Shaping a minibinder for an Rrf2 family regulator

An arginine projects from a helix of the target, an Rrf2 family transcriptional regulator, into a cluster of acidic and nonpolar side chains on the starting design, an 81-residue minibinder.

Target: MNSEKCVGSHHPKWFGLALQALVILSKDSVKTCPSAELAVYIQSEATLLRRILATLVKGGILDTREGREGGYRLRRDPYSISLAEVYSVLQVSDPLCFGIKETTGTHSFGLEMKEIFCELTTEMDRSLIKLLERYTVGQIAERANGYRASSLAGT

Starting binder: GLPPLSEDQRLEIAREGIRNGDAEDMYDRLIGRIPPEDTDEFIIAVNDMADDAERENPGSERMDRTSAEIRAALQRLRDAQ

The predicted pose of the binder on its target:
Amino acid sequence: MNSEKCVGSHHPKWFGLALQALVILSKDSVKTCPSAELAVYIQSEATLLRRILATLVKGGILDTREGREGGYRLRRDPYSISLAEVYSVLQVSDPLCFGIKETTGTHSFGLEMKEIFCELTTEMDRSLIKLLERYTVGQIAERANGYRASSLAGT
Amino acid sequence: GLPPLSEDQRLEIAREGIRNGDAEDMYDRLIGRIPPEDTDEFIIAVNDMADDAERENPGSERMDRTSAEIRAALQRLRDAQ
Repeated sequence: MNSEKCVGSHHPKWFGLALQALVILSKDSVKTCPSAELAVYIQSEATLLRRILATLVKGGILDTREGREGGYRLRRDPYSISLAEVYSVLQVSDPLCFGIKETTGTHSFGLEMKEIFCELTTEMDRSLIKLLERYTVGQIAERANGYRASSLAGT
Repeated sequence: GLPPLSEDQRLEIAREGIRNGDAEDMYDRLIGRIPPEDTDEFIIAVNDMADDAERENPGSERMDRTSAEIRAALQRLRDAQ
């Protein structure tokens, strides 16, 4: 139950694509944005992005509306959405963790090593989660969107 | 029984259903083969596909009807879980 991060079902690039979509959506959290428009901004395939967005809706991060005027929007304040939550919702695989654990055999030595690797990868995952908990979508969006005071002095 | 469909497999079936205007074929090929924990994500993604089809076919009564039938079939799939 508690060390299943290595077997996440999605490629790690899902995390990067999701964060970009969330930053774009944070500019106007009332109006929805179609997946096709997000895909153009991100330069990603709409099919892959659609899957990522659906996962974020299921995870309570996005809302969606159907129809020609539909699309996706943030369900919550961007400053309430930690990067740790995004990471967890996406269930991305960890290639290092997966690679380590799949090398062990079924004899006593391999079983002992698998237990050690489970402990190691659990600690690695906890450290990653702690790091990601320090950042929110809103904070990243500020940097990307230039909402700092100096941007107001420009044009 | 039949093994559960992978995410790519079930999305392709849905894409074909939208393209061919055959929501019943989509339903028949999907029923019982979507893991319950993935059903909501799947429905969201397919509704997104239907939205794109509607936007790409403005004013098309046929496409609007297809989309409505697809959404109804998706609800039937959810109810069967």

That arginine is the target's Arg50, and the binder faces it with helix 3. Each round tests one swap in the binder against the working design, meaning the best so far. All structures and outcomes here come from a structural model, so they are plausible predictions that no measurement has checked.

Problem: Binder Ala45, in helix 3, packs against target Arg50. What does A45V do?

Solution: Predicted affinity rises, and A45V enters the working design. Valine touches the same residue, but its larger nonpolar surface probably covers the arginine's hydrocarbon stem better.

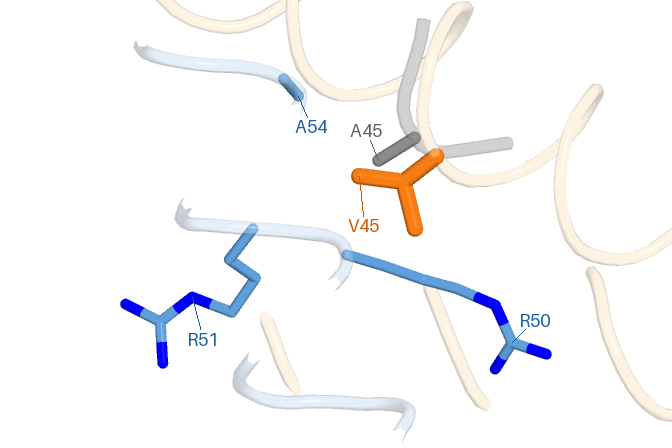
A45V beside target Arg50, Arg51 and Ala54, with the old side chain gray, the new one orange and target residues blue. In every panel, a dashed line is a polar contact in that particular model; a bond that most other predictions lack is treated as absent in the text.

Problem: Binder Glu41, in helix 3, only grazes target Arg51, Ala54, Thr55 and Lys58. How does E41K fare?

Solution: Predicted affinity falls sharply, and the model cannot place the binder reliably. A positive charge near the target's Arg51 and Lys58 is probably repelled.

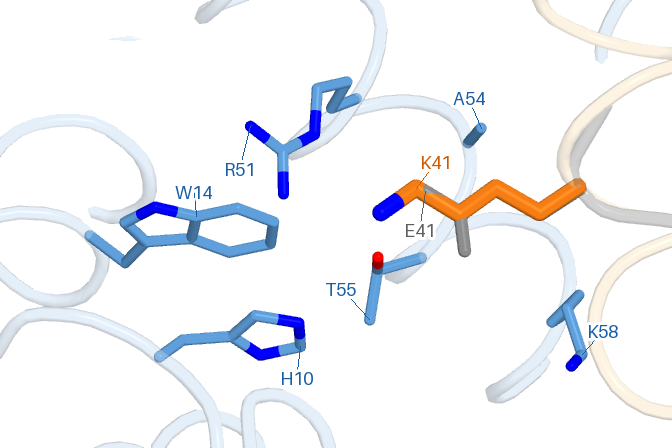
E41K overlaid on the earlier pose, near target Arg51, Ala54, Thr55 and Lys58.

Problem: Binder Glu54, late in helix 3, packs on target Arg68 and hydrogen-bonds to it through the backbone. What follows from E54A?

Solution: The swap is predicted to improve binding and is kept. Alanine preserves both contacts, and binder Asn57 and Ser60 gain backbone hydrogen bonds to Arg68. The smaller side chain may let that arginine settle against the loop after helix 3.

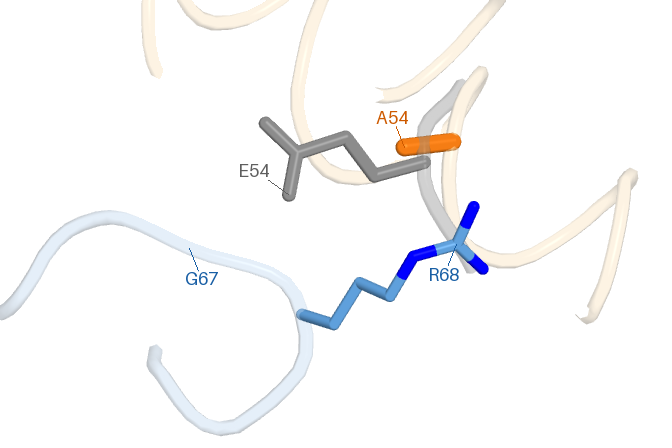
E54A with target Gly67 and Arg68.

Problem: Binder Glu41 now brushes only target Ala54 and Thr55. What about E41S?

Solution: Predicted affinity holds about level, so the working design keeps glutamate. Serine just grazes target Ala54. The negative charge seems dispensable at this stage, even though a positive one is poorly tolerated.

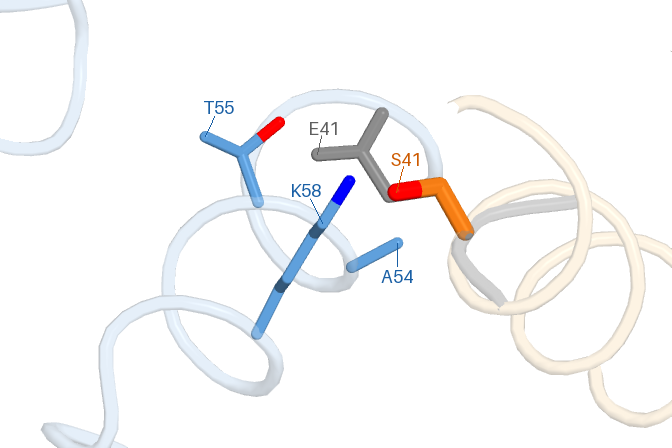
E41S near target Ala54, Thr55 and Lys58.

Problem: Binder Glu7, in helix 1, packs on target Arg51 and forms a salt bridge with it. What is the effect of E7W?

Solution: Predicted affinity rises, and E7W joins A45V and E54A in the working design. Tryptophan gives up the salt bridge but still packs on Arg51, while binder Glu41 now rests on target Ala54. A broad aromatic ring may suit this arginine better than an exposed ion pair, perhaps through a cation-pi interaction.

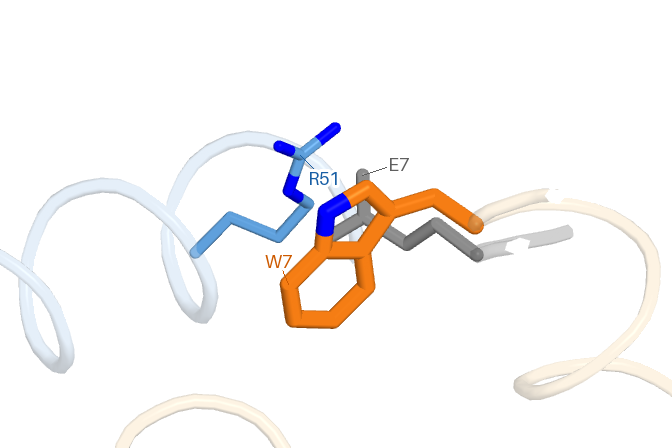
E7W next to target Arg51.

Problem: Binder Asp48, midway along helix 3, hydrogen-bonds to target Ser35 and Tyr72, packs on Tyr72 and Arg50, and forms a salt bridge with Arg50. What happens with D48E?

Solution: Binding is predicted to be severely impaired. Glutamate keeps all these contacts and adds packing on Ser35 and a hydrogen bond to its backbone, so the contacts do not explain the loss. The extra carbon may strain a closely fitted site.

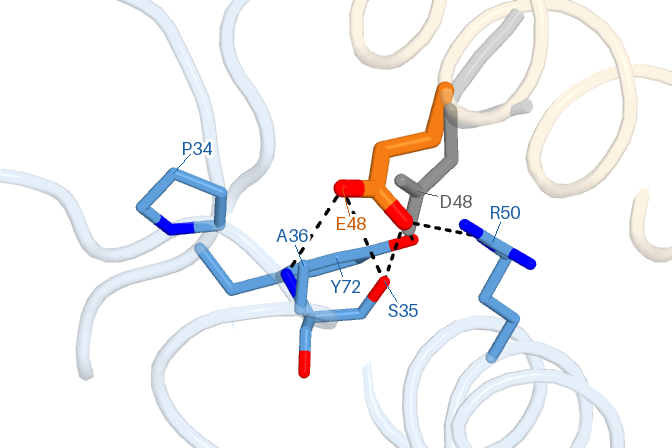
D48E among target Ser35, Arg50 and Tyr72.

Problem: Binder Arg55, at the end of helix 3, packs on target Pro34 and Arg68 and hydrogen-bonds to the backbones of Gly67 and Arg68. How does R55A compare?

Solution: Predicted affinity falls. Alanine merely brushes Arg68, and the lost hydrogen bonds and packing are the likely cost. Farther away, binder Glu41 trades its packing on target Ala54 and Lys58 for a salt bridge with Arg51, and binder Asp40 meets Lys58.

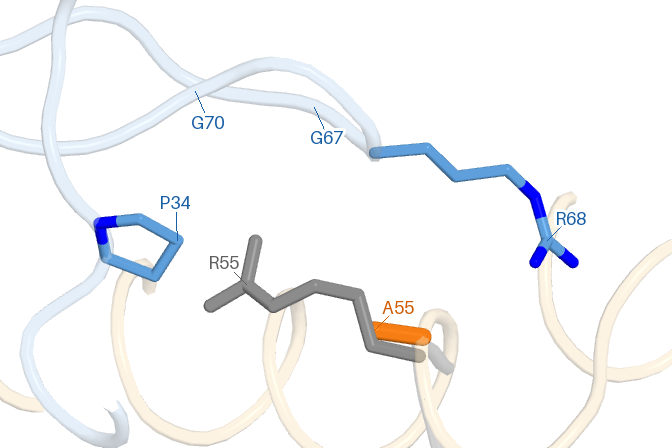
R55A with target Pro34, Gly67 and Arg68.

Problem: Binder Ile44, in helix 3, lies on target Ala54 and Val57. What does I44M bring?

Solution: The swap is predicted to impair binding. Methionine touches the same pair, but binder Glu41 again leaves target Ala54 and Lys58 for Arg51, and binder Asp52 gains a hydrogen bond to target Ser35. The longer, more flexible chain probably fits this nonpolar patch less snugly.

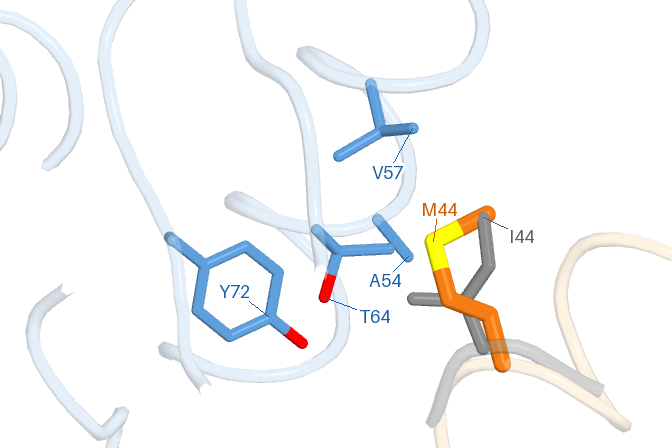
I44M by target Ala54, Val57, Thr64 and Tyr72.

Problem: Binder Asp48 links target Ser35, Arg50 and Tyr72. What comes of D48R?

Solution: Predicted affinity drops steeply, with no dependable pose for the complex. Arginine brings bulk and a like charge to Arg50. Together with D48E, this suggests that the site needs a side chain both short and acidic.

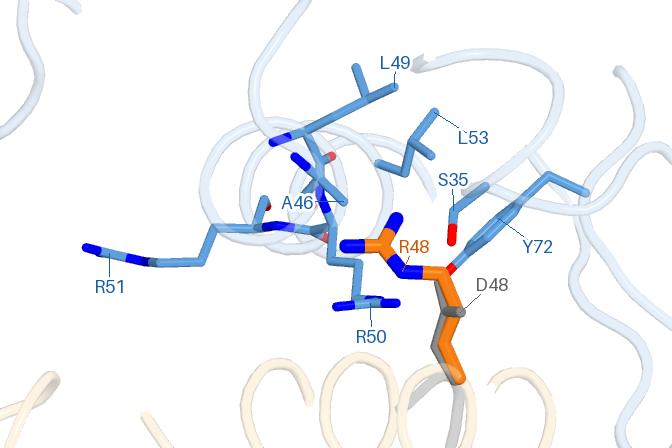
D48R overlaid on the earlier pose, near target Ser35, Arg50 and Tyr72.

Problem: Binder Asp51, in helix 3, packs on target Glu66 and Gly67 and hydrogen-bonds to the Gly67 backbone. How does D51R do?

Solution: Predicted affinity falls. The new arginine keeps the packing, reaches target Gly70 and forms a salt bridge with Glu66, but the bond to Gly67 goes. Binder Asn47 also loses its hydrogen bond to Glu66, and binder Ala54 and Glu41 lose some packing. The new ion pair apparently cannot repay the disturbance.

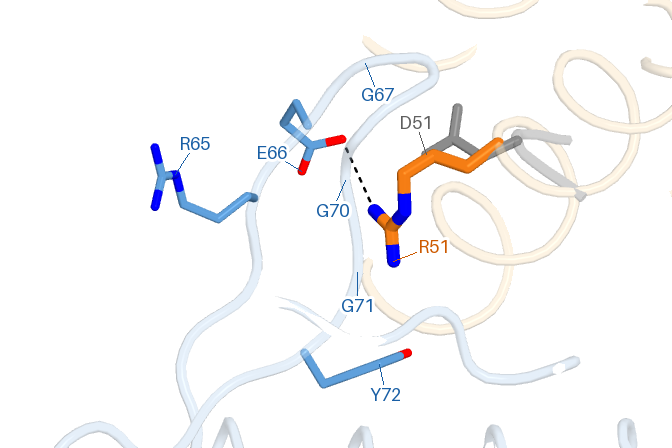
D51R beside target Glu66, Gly67 and Gly70.

Problem: Binder Ile44 covers target Ala54 and Val57. What is the result of I44N?

Solution: A large fall in affinity is predicted, and the binder's placement becomes uncertain. A polar amide is probably a poor partner for two side chains that offer no hydrogen bonds.

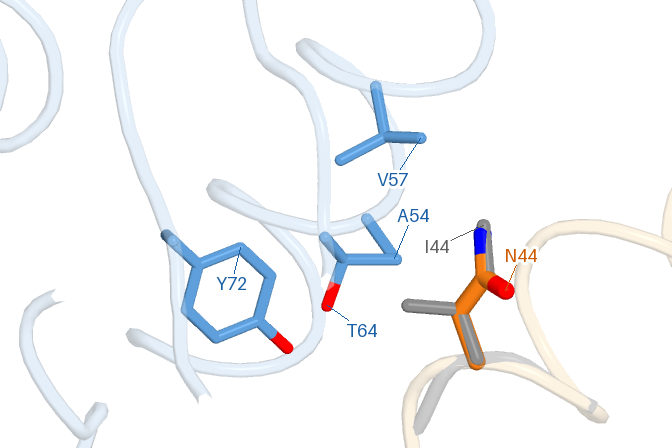
I44N overlaid on the earlier pose, near target Ala54 and Val57.

Problem: Binder Arg15, in helix 1, makes only glancing contact with target Thr47. What does R15E do?

Solution: It is predicted to impair binding greatly, and the model finds no trustworthy arrangement. So faint a contact does not explain this. Reversing the charge might upset the acid-rich binder's own fold.

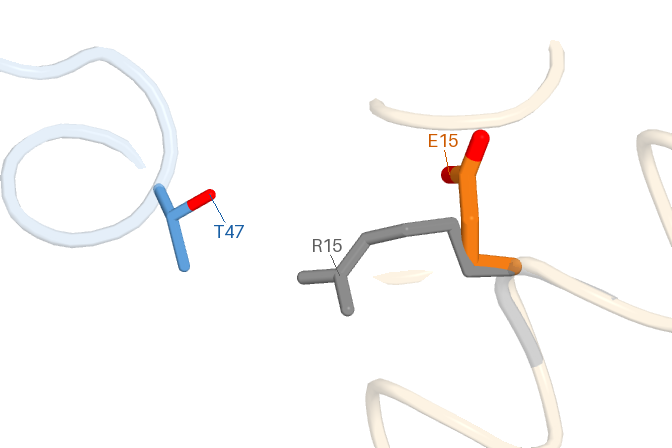
R15E overlaid on the earlier pose, near target Thr47.

Problem: With binder Ile44 resting on target Ala54 and Val57, what would I44P change?

Solution: Predicted affinity falls steeply, again without a reliable pose. Proline lacks the backbone NH that a helix needs, so it likely distorts helix 3 as well as covering less of the patch.

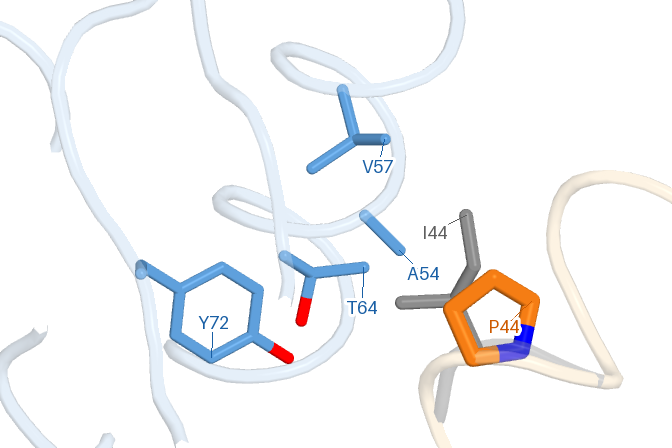
I44P overlaid on the earlier pose, near target Ala54 and Val57.

Problem: Binder Asn47, in helix 3, packs on target Glu66 and hydrogen-bonds to it. How does N47E fare?

Solution: Binding is predicted to suffer badly. Glutamate makes no lasting contact with the target, and binder Glu41 slips off target Ala54. The likely cause is that a hydrogen-bond donor has become an acid that repels Glu66.

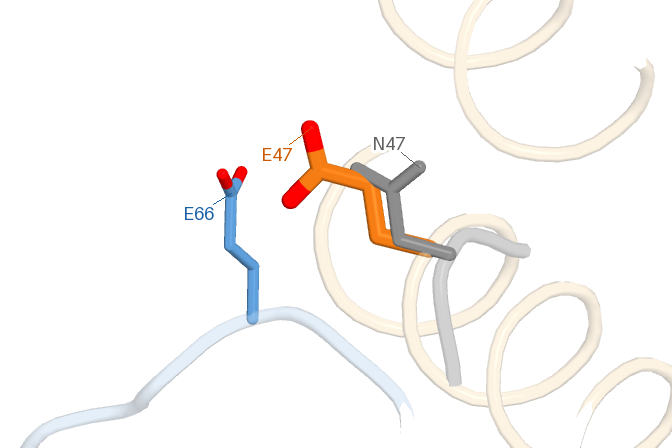
N47E with target Glu66.

Problem: Binder Arg55 spans target Pro34, Gly67 and Arg68. What follows from R55Q?

Solution: Predicted affinity falls. Glutamine keeps the packing and backbone hydrogen bond at Arg68 but misses Pro34 and Gly67, and binder Asp40 and Glu41 shift as they do with R55A. It appears to supply only part of arginine's reach and bonding capacity.

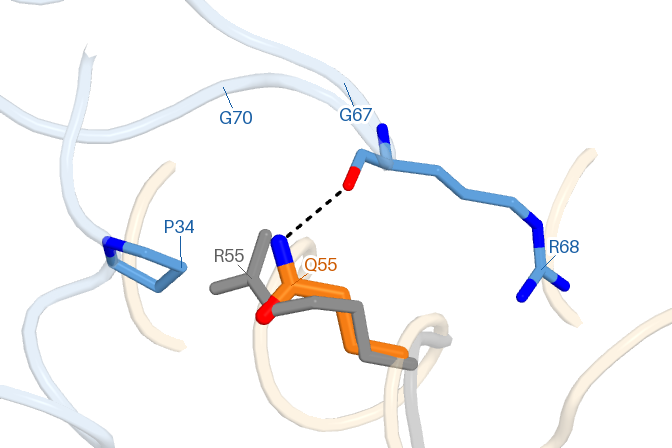
R55Q near target Pro34, Gly67 and Arg68.

Problem: Binder Arg55 both packs on the target's Arg68 and bonds to the backbone there. What about R55F?

Solution: The predicted loss of affinity is large. Phenylalanine hardly reaches Arg68, binder Ala54 stops packing on it, and binder Glu41 moves from target Lys58 to Arg51. The rigid ring cannot donate hydrogen bonds and may crowd the loop.

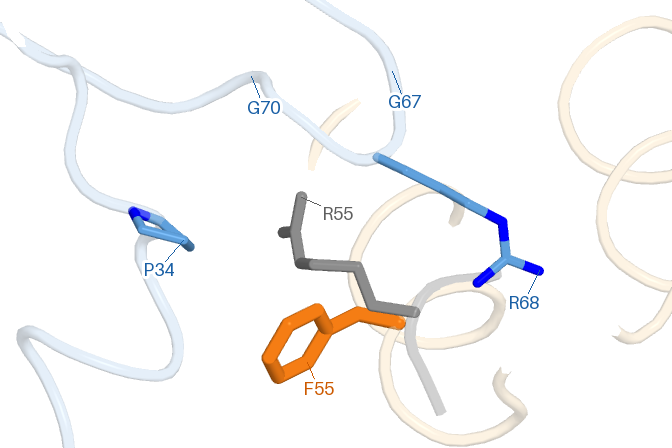
R55F near target Pro34, Gly67 and Arg68.

Problem: Given the contacts of binder Arg55 with target Pro34, Gly67 and Arg68, how does R55Y compare?

Solution: Here too predicted affinity falls sharply. Tyrosine hydrogen-bonds to the target's Glu37 but keeps none of the original contacts. Binder Glu41 abandons target Ala54, Thr55 and Lys58 for Arg51, and binder Asp52 bonds to target Ser35. Both rings fare worse than alanine, suggesting that ill-fitting bulk costs more than a gap.

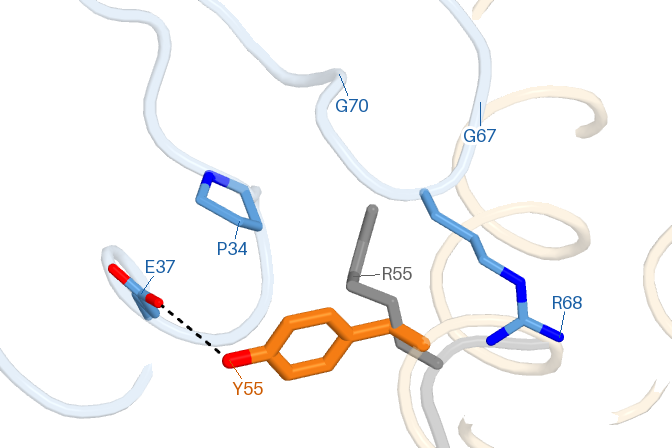
R55Y with target Pro34, Glu37, Gly67 and Arg68.

Problem: Binder Gly59, in the loop after helix 3, just skims target Arg68. What does G59K do?

Solution: Predicted affinity is essentially unchanged, and glycine stays. Lysine has no persistent contact with the target and probably points into solvent.

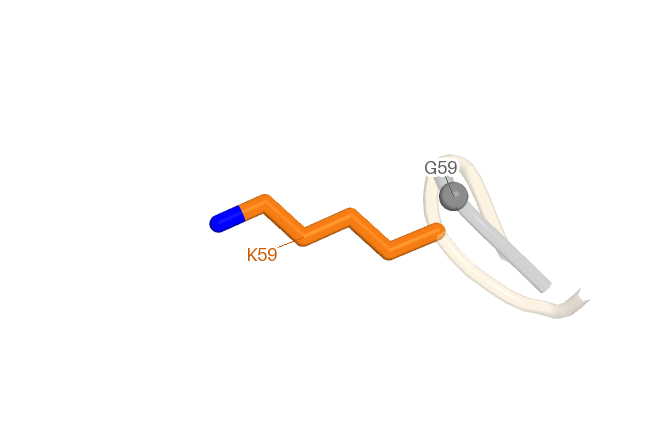
G59K, with no target residue near enough to draw.

Problem: In the current working design, binder Glu41 packs on target Ala54, Thr55 and Lys58 and hydrogen-bonds to Thr55. What does E41K do in this setting?

Solution: Once more it is predicted to impair binding severely, leaving the pose unresolved. Since serine was tolerated earlier, the likelier culprit is lysine's charge beside a basic helix.

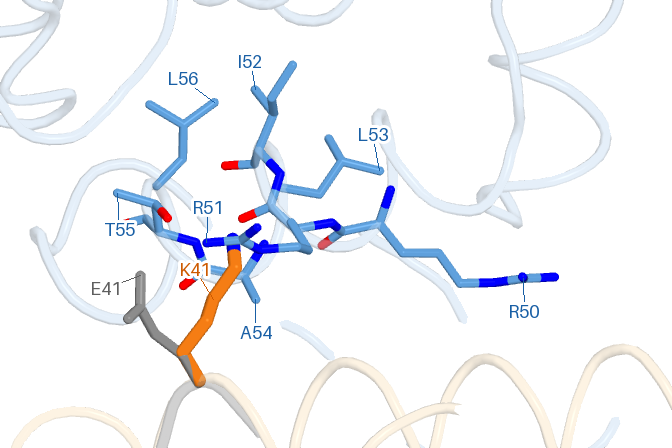
E41K overlaid on the earlier pose, near target Arg51, Ala54 and Thr55.

The best design overall carries E7W, A45V and E54A. Its predicted binding is far better than that of the start, and its interface is modelled with confidence.

Final binder: GLPPLSWDQRLEIAREGIRNGDAEDMYDRLIGRIPPEDTDEFIIVVNDMADDAARENPGSERMDRTSAEIRAALQRLRDAQ

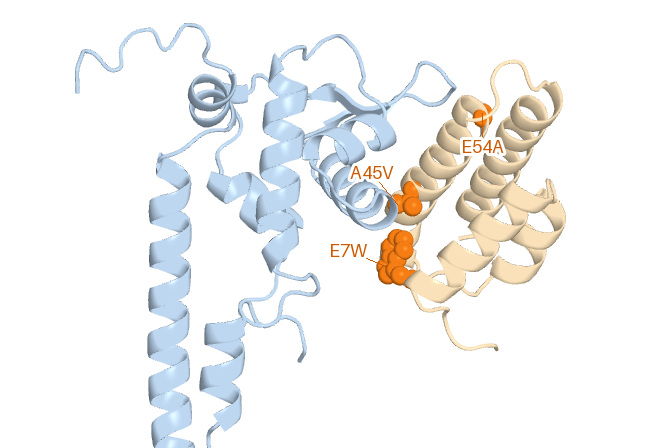
The final complex, with the target pale blue, the binder pale orange and the changed side chains as orange spheres.

The predictions favor a binder whose helix 3 carries most of the interface. They call for a short acid at binder position 48, between target Ser35, Arg50 and Tyr72, and for branched nonpolar side chains nearby: Ile44 on target Ala54 and Val57, and Val45 on target Arg50 and Arg51. Tryptophan at binder position 7 is preferred to glutamate against Arg51. Along the target's stretch from Glu66 to Arg68, they favor the binder's hydrogen-bonding Asn47 and Asp51, small Ala54 and long, bond-donating Arg55.

They disfavor lysine at binder position 41, arginine at 48 or 51, and glutamate at 15, 47 or 48. Position 44 does worse with a flexible, polar or helix-breaking residue, and position 55 with a shorter side chain or, especially, a ring. An added contact or salt bridge does not by itself raise predicted affinity on this target.